The target is 4-oxalocrotonate tautomerase from Burkholderiales, a small enzyme from a family known for its role in the bacterial breakdown of aromatic compounds. The sequence below may be one domain of it.

Target sequence: MPLTRISAPRHLPHAKVKALADAAQEALVSTCNVPPNDLFQLLARFDAEEMILDPTFGGVRRSLDACIVEITFLQGRTDEQKRQLYKQLTARAVEAGFRPDDVMIALVENSRMDWSLGHGVAYADHVQSSKQAES

The binder is a nanobody, numbered sequentially along the chain shown rather than by an antibody scheme.

Starting binder sequence: EVQLQASGGGLVQPGGSLRLSCAASGIVSNIKDMSWYRQAPGKQREVVATILKTGVKIYQDSVEGRFTISRDMAKNTVYLQMNSLKPEDTAVYFCNALTRTRSPSEYWGQGTQVTVSS

Computed backbone of the complex, before any changes:
Amino acid sequence: MPLTRISAPRHLPHAKVKALADAAQEALVSTCNVPPNDLFQLLARFDAEEMILDPTFGGVRRSLDACIVEITFLQGRTDEQKRQLYKQLTARAVEAGFRPDDVMIALVENSRMDWSLGHGVAYADHVQSSKQAES
Amino acid sequence: EVQLQASGGGLVQPGGSLRLSCAASGIVSNIKDMSWYRQAPGKQREVVATILKTGVKIYQDSVEGRFTISRDMAKNTVYLQMNSLKPEDTAVYFCNALTRTRSPSEYWGQGTQVTVSS
Repeated sequence: MPLTRISAPRHLPHAKVKALADAAQEALVSTCNVPPNDLFQLLARFDAEEMILDPTFGGVRRSLDACIVEITFLQGRTDEQKRQLYKQLTARAVEAGFRPDDVMIALVENSRMDWSLGHGVAYADHVQSSKQAES
Repeated sequence: EVQLQASGGGLVQPGGSLRLSCAASGIVSNIKDMSWYRQAPGKQREVVATILKTGVKIYQDSVEGRFTISRDMAKNTVYLQMNSLKPEDTAVYFCNALTRTRSPSEYWGQGTQVTVSS
């Protein structure tokens, strides 16, 4: 059950930011065994003075259009699944008009005990255990 | 609705080649991309190659340079040309279509067995 957070510059068209969100979900579905309807996304827009990204860190040349895609999901994905996630997400974002250098991806892995889907109940305590996060 | 028909599996020696086919029928205009997945015994299913609606191709690192995904638009068929096959390529291969329409948004073909063995 991934939670996707996208941080984008305010000057980008809403449709372009939505297309990046779609690219993230499609990549998760394709590479990480995420059901297509398992969709939780937050899209945040920042004024220029509130989004400060190093323009060259890691040998990547970021423009003022650079976005961050942060995904929190259950542990158990392999290194190869993560490599494919980065490849697929970036390729799909490029189709939507992004430069590949403008798509930064960060993953946060956790366990079923680190989620409460609501009602104050730990996800680990749900009657029907999901195997989605156990690659 | 989309239906996928996969074929072309078989037994081949290491270094050999196979070509898989996946014919799509039904409401194919809604397909955003098509992929080949594989699942070896005891392992999770993994994406091997994807072709996007624009023709952009994405490969798993372990098959890049050996496998080629391609598409015949007139036949609504996607192919996976598998060259220089290795024993670790042994798996059931599945084709997949992803759509951005109502529900469901993902469609699977039946598996086809590929076995690479001397």

The site is mostly helical. One stretch offers K18, D22, Q25, E26, V29, S30 and T31, a second offers E80, Q81, R83, Q84, K87, Q88, A91, R92 and E95, and a loop adds N33 and P36. It is a strongly charged surface with small nonpolar patches around V29, P36 and A91.

In the starting model, binder K32 and D33 in CDR1 form salt bridges with target E26 and R92, though D33 also sits near the like-charged E26. In CDR2, T50 hydrogen-bonds to Q88, T54 to E95, and the backbone of Y59 to Q84 and K87, while L52 and I58 cover the second helical stretch. L98 and E106 in CDR3 rest on E26 and P36. Framework residues contribute too: Y37 hydrogen-bonds to the backbone of S30, and D61 and E64 pair with K87. All structures here are modelled, and whether a replacement helps, hurts or leaves binding alone is likewise a computed judgement, not a measurement. Each mutant is compared with the reference, the best design so far.

The opening mutant carries N30->S, T54->S, I58->V and S103->G. N30 has no steady partner on the target, T54 hydrogen-bonds to E95, I58 lies against Q88 and A91, and S103 only grazes N37. The combined effect is predicted to be neutral, so the reference is unchanged. S54 keeps the contacts of T54, and V58 still covers Q88 while trading A91 for K87. The likely reason is that these side chains are close in size and polarity to the ones they replace.

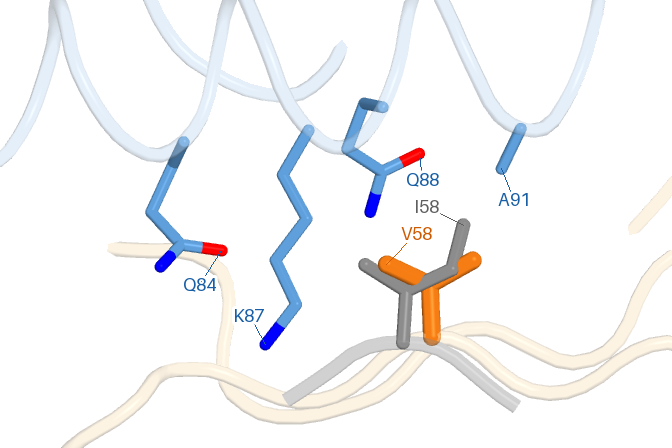
I58->V with target residues Q84, K87, Q88 and A91; the old side chain is gray, the new one orange and the target blue. These views use one predicted model apiece and draw its polar contacts as dashes; some don't hold up in repeat predictions, and the text doesn't count them.

The next mutant combines T50->I, Y59->L, L98->V and S105->N. In the reference, T50 hydrogen-bonds to Q88, the backbone of Y59 bonds to Q84 and K87, L98 rests on E26, and S105 brushes P36. Computed binding goes down sharply, and none of the four is kept. I50 still touches Q88 but without the hydrogen bond, L59 keeps only the bond to K87, and V98 and N105 have no steady contact. A new salt bridge from R102 to D22 does not make up for this. One plausible contributor is that nonpolar I50 cannot give Q88 the polar partner it had in T50.

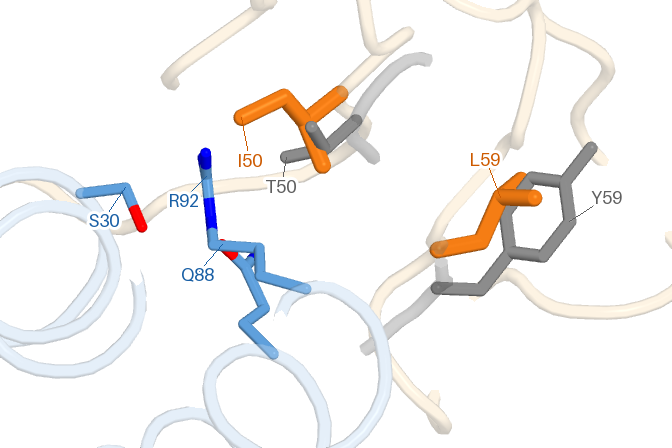
T50->I and Y59->L, drawn with target residues S30, Q88 and R92.

T54->W, I58->L, R100->V and S103->A come together in another mutant. T54 bonds to and rests on E95, I58 covers Q88 and A91, R100 has no steady contact in this reference, and S103 sits at the edge near N37. Predicted binding is far weaker, and the reference stands. The model does not settle on a reliable placement, so no new contacts can be read. W54 may simply be too bulky for the space beside E95, but the other three replacements could share the blame.

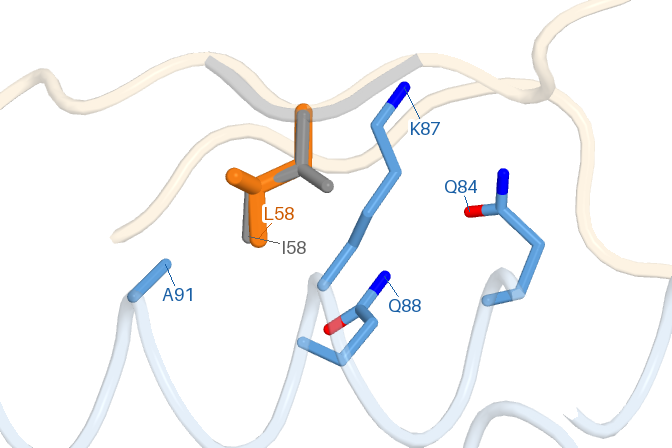
I58->L laid onto the earlier design's pose, with target residues Q84, K87, Q88 and A91.

D33->N and L52->R are tried as a pair. D33 forms a salt bridge with R92 while sitting near E26, and L52 leans on R92 and E95. The predicted effect is strongly negative, and neither replacement is carried forward. The binding arrangement is again uncertain, which leaves the new contacts unknown. R52 would bring a positive charge up to the positive R92, a likely source of trouble, although the pair cannot be separated.

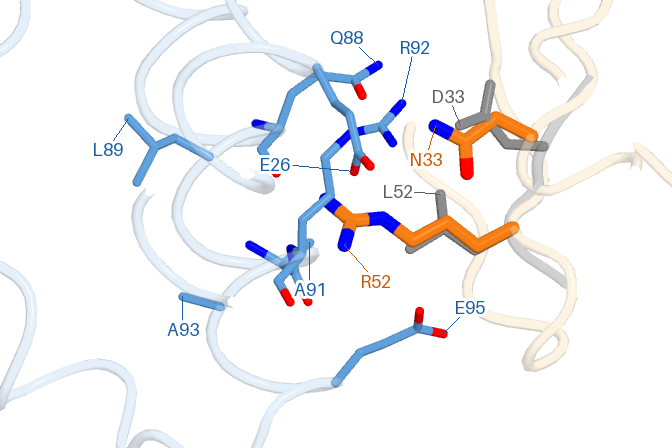
D33->N and L52->R laid onto the earlier design's pose, with target residues E26, Q88, L89, A91, R92, A93 and E95.

One mutant changes a single residue, I58->Y, at the CDR2 position that covers Q88 and A91. Predicted affinity is much lower, and I58 stays. No trustworthy set of contacts emerges for Y58. With nothing else altered, the loss belongs to this replacement, and the likeliest reason is size: Y is a larger, aromatic side chain that this patch may not accommodate.

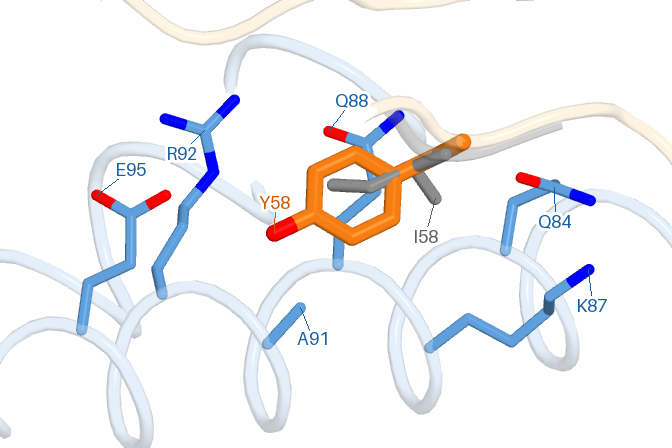
I58->Y with target residues Q84, K87, Q88, A91, R92 and E95.

D33->S and E106->M are introduced together. D33 is the residue paired with R92 and close to E26, and E106 rests on P36. Computed binding goes up, and both replacements enter the reference. S33 hydrogen-bonds to R92 in place of the salt bridge, and M106 reaches V29 as well as P36. Elsewhere, T50 now also lies against Q88, L52 gains A91, and the backbone of T54 bonds to E95, while K32 no longer rests on E26 but keeps its salt bridge. Removing a negative charge from beside E26 probably helps, though the pair's gain cannot be divided between them.

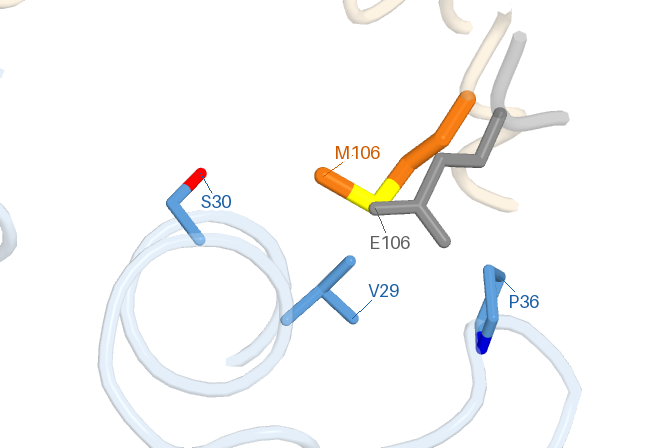
E106->M with target residues V29, S30 and P36.

T54->N is tested alone. In the updated reference, T54 meets E95 through both its side chain and its backbone. The replacement is predicted to be beneficial, so N54 joins the reference. It keeps the backbone hydrogen bond and the close contact with E95 but loses the side-chain bond, while the backbone of neighboring K53 gains a bond to E95. That added bond may outweigh the lost one, though the contacts alone do not fully account for the gain.

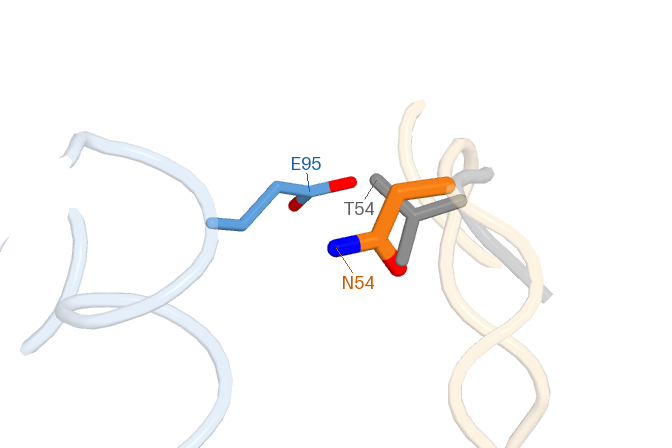
T54->N beside target residue E95.

I58->L and L98->N form the next mutant. I58 now covers K87, Q88 and A91, and L98 rests on E26. Predicted binding is much weaker, and both original residues remain. L58 loses K87, and N98 makes only marginal contact with E26 and S30. Y59 and E64 also lose their links to K87, and R100 leaves D22; a new bond from Q44 to Q81 is small compensation. Polar N98 probably replaces the nonpolar surface of L98 poorly, but the share due to L58 is unclear.

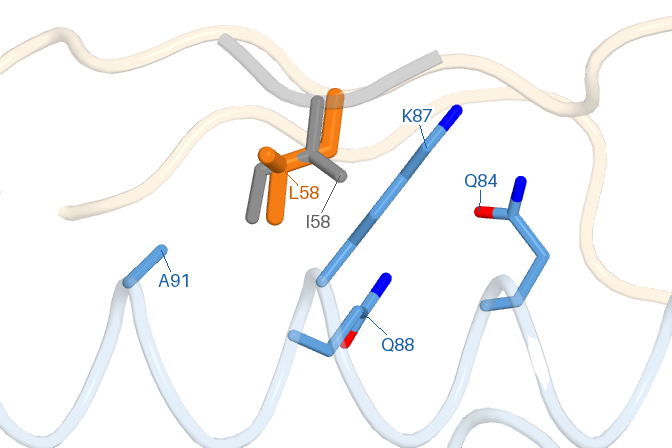
I58->L with target residues Q84, K87, Q88 and A91.

Four replacements follow at once: K32->R, K57->T, P104->L and M106->Q. K32 has its salt bridge with E26, K57 touches nothing steadily, P104 rests on Q25, and M106 covers V29 and P36. Predicted affinity is higher, and all four are carried forward. R32 pairs with both E26 and E95, L104 spreads over Q25, E26, V29 and P36, and R100 gains a hydrogen bond to Q25. T57 remains without a steady contact, and Q106 keeps only P36. The larger nonpolar surface of L104 is a plausible contributor, but no single replacement can claim the gain.

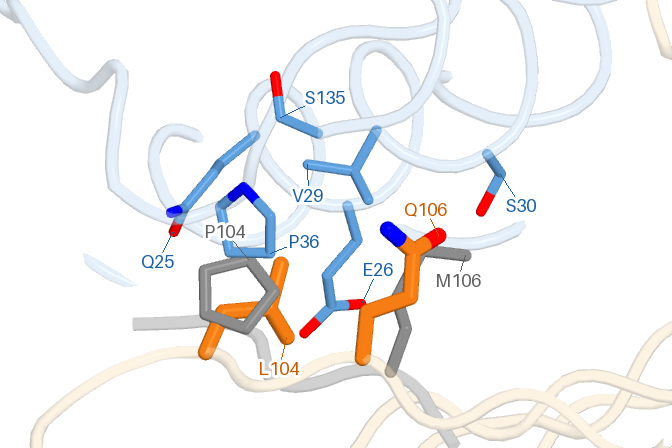
P104->L and M106->Q with target residues Q25, E26, V29, S30, P36 and S135.

N54->Q, I58->R, Y59->L and R100->K are combined next. N54 holds E95, I58 covers K87, Q88 and A91, the backbone of Y59 bonds to Q84 and K87, and R100 pairs with D22 and E26 and bonds to Q25, despite K18 nearby. Computed binding drops steeply, and the reference is unchanged. The modelled placement is too uncertain to show what the new residues touch. R58 would set a positive charge beside K87, which is a likely problem, though it is one of four changes.

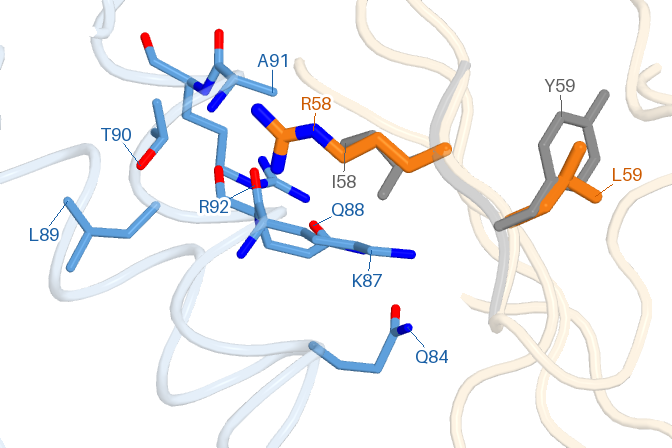
I58->R and Y59->L laid onto the earlier design's pose, with target residues Q84, K87, Q88, L89, T90, A91 and R92.

L52->V is a lone replacement at a residue that covers A91, R92 and E95. It is predicted to be deleterious, to a plain rather than drastic degree, and L52 is retained. V52 still touches R92 and E95 but loses A91. R32 also stops resting on E26, and K53 gives up its backbone bond to E95. The smaller V probably covers too little of the surface.

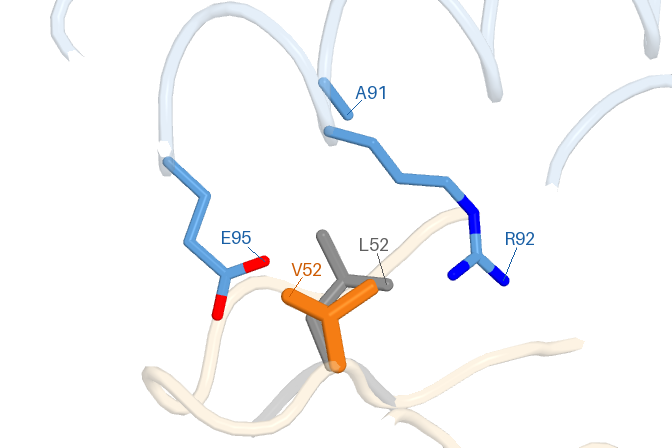
L52->V with target residues A91, R92 and E95.

N54->D and L98->E each introduce a negative charge. N54 contacts E95 through its backbone and by resting on it, and L98 lies on E26. The predicted effect is heavily negative, and neither is kept. D54 retains both contacts but now faces E95 with a like charge. E98 gains a salt bridge with R92 yet gives up E26, and Q106 regains V29. Meanwhile R32 no longer rests on E26, and S33 loses its bond to R92. Repulsion between D54 and E95 is a reasonable suspect, with the contribution of E98 unresolved.

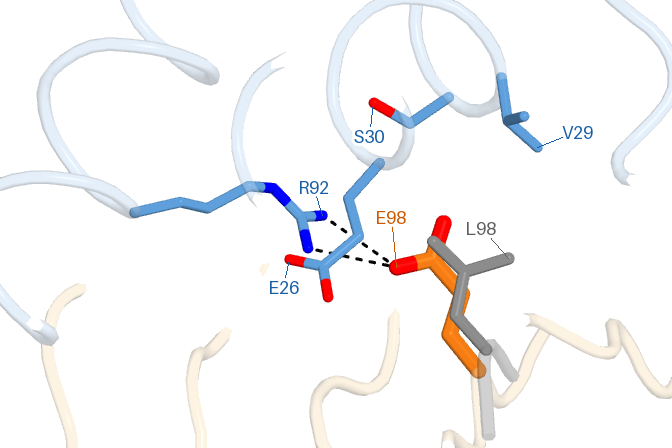
L98->E with target residues E26, V29, S30 and R92.

Y59->I is examined by itself. The backbone of Y59 bonds to Q84 and K87. The replacement is predicted to be neutral, and the reference keeps Y59. I59 sits only at the margin of Q84 and K87, without either hydrogen bond, while neighboring Q60 comes to rest on Q84. That new contact may offset the loss.

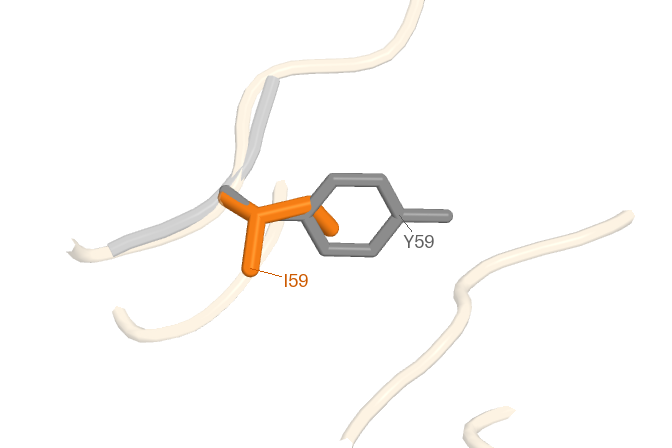
Y59->I, with no target residue close enough to be drawn.

R32->T, S33->I, K53->R and Y59->M make up another mutant. R32 pairs with E26 and E95, S33 bonds to R92, and the backbones of K53 and Y59 bond to E95 and to Q84 and K87. Predicted binding is weaker, and all four are set aside. T32 barely reaches E26, I33 lies against E26 and R92 without the bond, R53 keeps its backbone bond, and M59 retains only the one to Q84. D61 and L98 pick up contacts with E80 and V29, but R100 loses its bond to Q25. Uncharged T32 cannot form the two salt bridges of R32, which probably contributes.

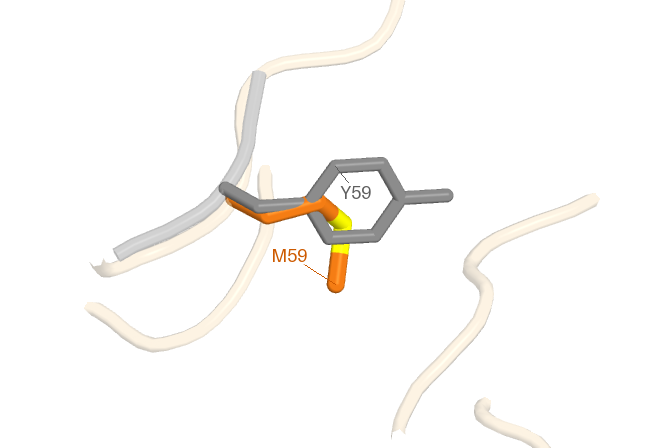
Y59->M, with no target residue close enough to be drawn.

S33->Y, T50->V, L52->H and R100->F are grouped in one mutant. S33 bonds to R92, T50 bonds to Q88, L52 covers A91, R92 and E95, and R100 pairs with D22 and E26. Predicted affinity falls a long way, and the reference stays as it is. No dependable pose is available to show the new contacts. F100 has no charge with which to pair with D22 and E26, a probable part of the loss, but four changes are entangled here.

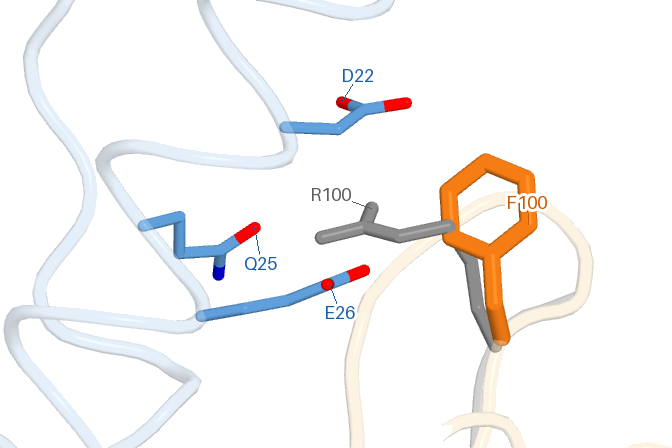
R100->F laid onto the earlier design's pose, with target residues D22, Q25 and E26.

I58->R appears again, now with L104->D. I58 covers K87, Q88 and A91, and L104 spreads over Q25, E26, V29 and P36. Computed binding is far lower, and both replacements are rejected. The model again leaves the placement unsettled. D104 would put a negative charge near E26 and give up nonpolar cover over V29 and P36, a likely fault, though R58 may matter as much.

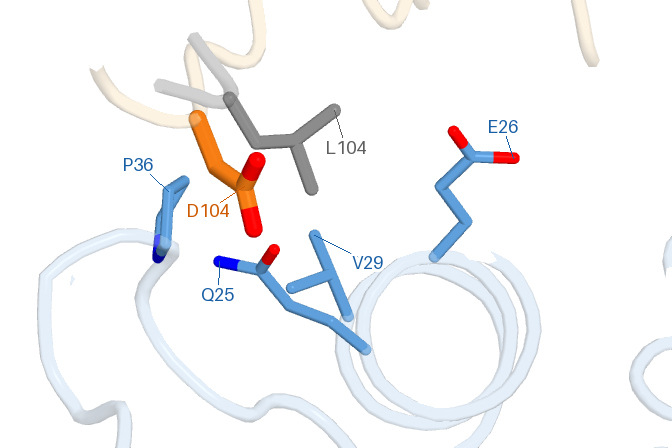
L104->D laid onto the earlier design's pose, with target residues Q25, E26, V29 and P36.

The best design overall is therefore the reference that includes K32->R, D33->S, T54->N, K57->T, P104->L and E106->Q relative to the start. Its predicted binding is far stronger than that of the starting design, and its modelled interface is confident.

Final binder sequence: EVQLQASGGGLVQPGGSLRLSCAASGIVSNIRSMSWYRQAPGKQREVVATILKNGVTIYQDSVEGRFTISRDMAKNTVYLQMNSLKPEDTAVYFCNALTRTRSLSQYWGQGTQVTVSS

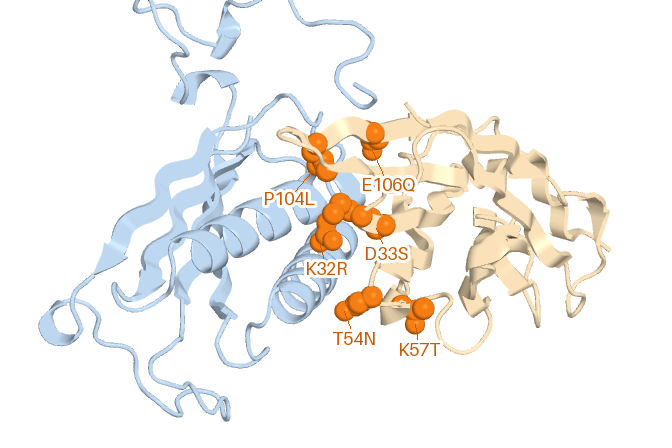
The whole final complex, with the target in pale blue, the binder in pale orange and the side chains that differ from the start as orange spheres.

Taken together, the predictions favor a binder that matches this target's charges and covers its small nonpolar patches closely. Position 58 is best kept as I, or possibly V: Y fails on its own, and L and R appear only in mutants that do much worse. Position 52 favors L, since V alone weakens predicted binding, and R and H do no better in combination. L98 also looks worth keeping, because V, N and E all lose its contact with E26, though always alongside other changes. At 104, a broad nonpolar residue such as L suits the surface around V29 and P36, while an acid there looks risky.

Among the polar positions, R32 and R100 offer positive charge to E26, with E95 or D22 as a second partner, and uncharged replacements at either appear only in weaker mutants. K100 does too, so charge alone may not be enough. T50 is best left able to hydrogen-bond to Q88. Position 54, beside E95, favors small and uncharged: N is the clearest gain, S is tolerated, and W, Q and D all occur in much weaker combinations. S33 seems to suit the space between E26 and R92, whereas N, I and Y there come only with losses. Position 59 is more forgiving, since I is neutral by itself. Position 106 accepts M or Q in improved designs, so its needs remain open.

The main things to avoid are negative charge facing E26 or E95, positive charge facing K87 or R92, and bulk at 54 or 58. Where replacements were only tried together, these preferences are leads to test singly, not settled rules.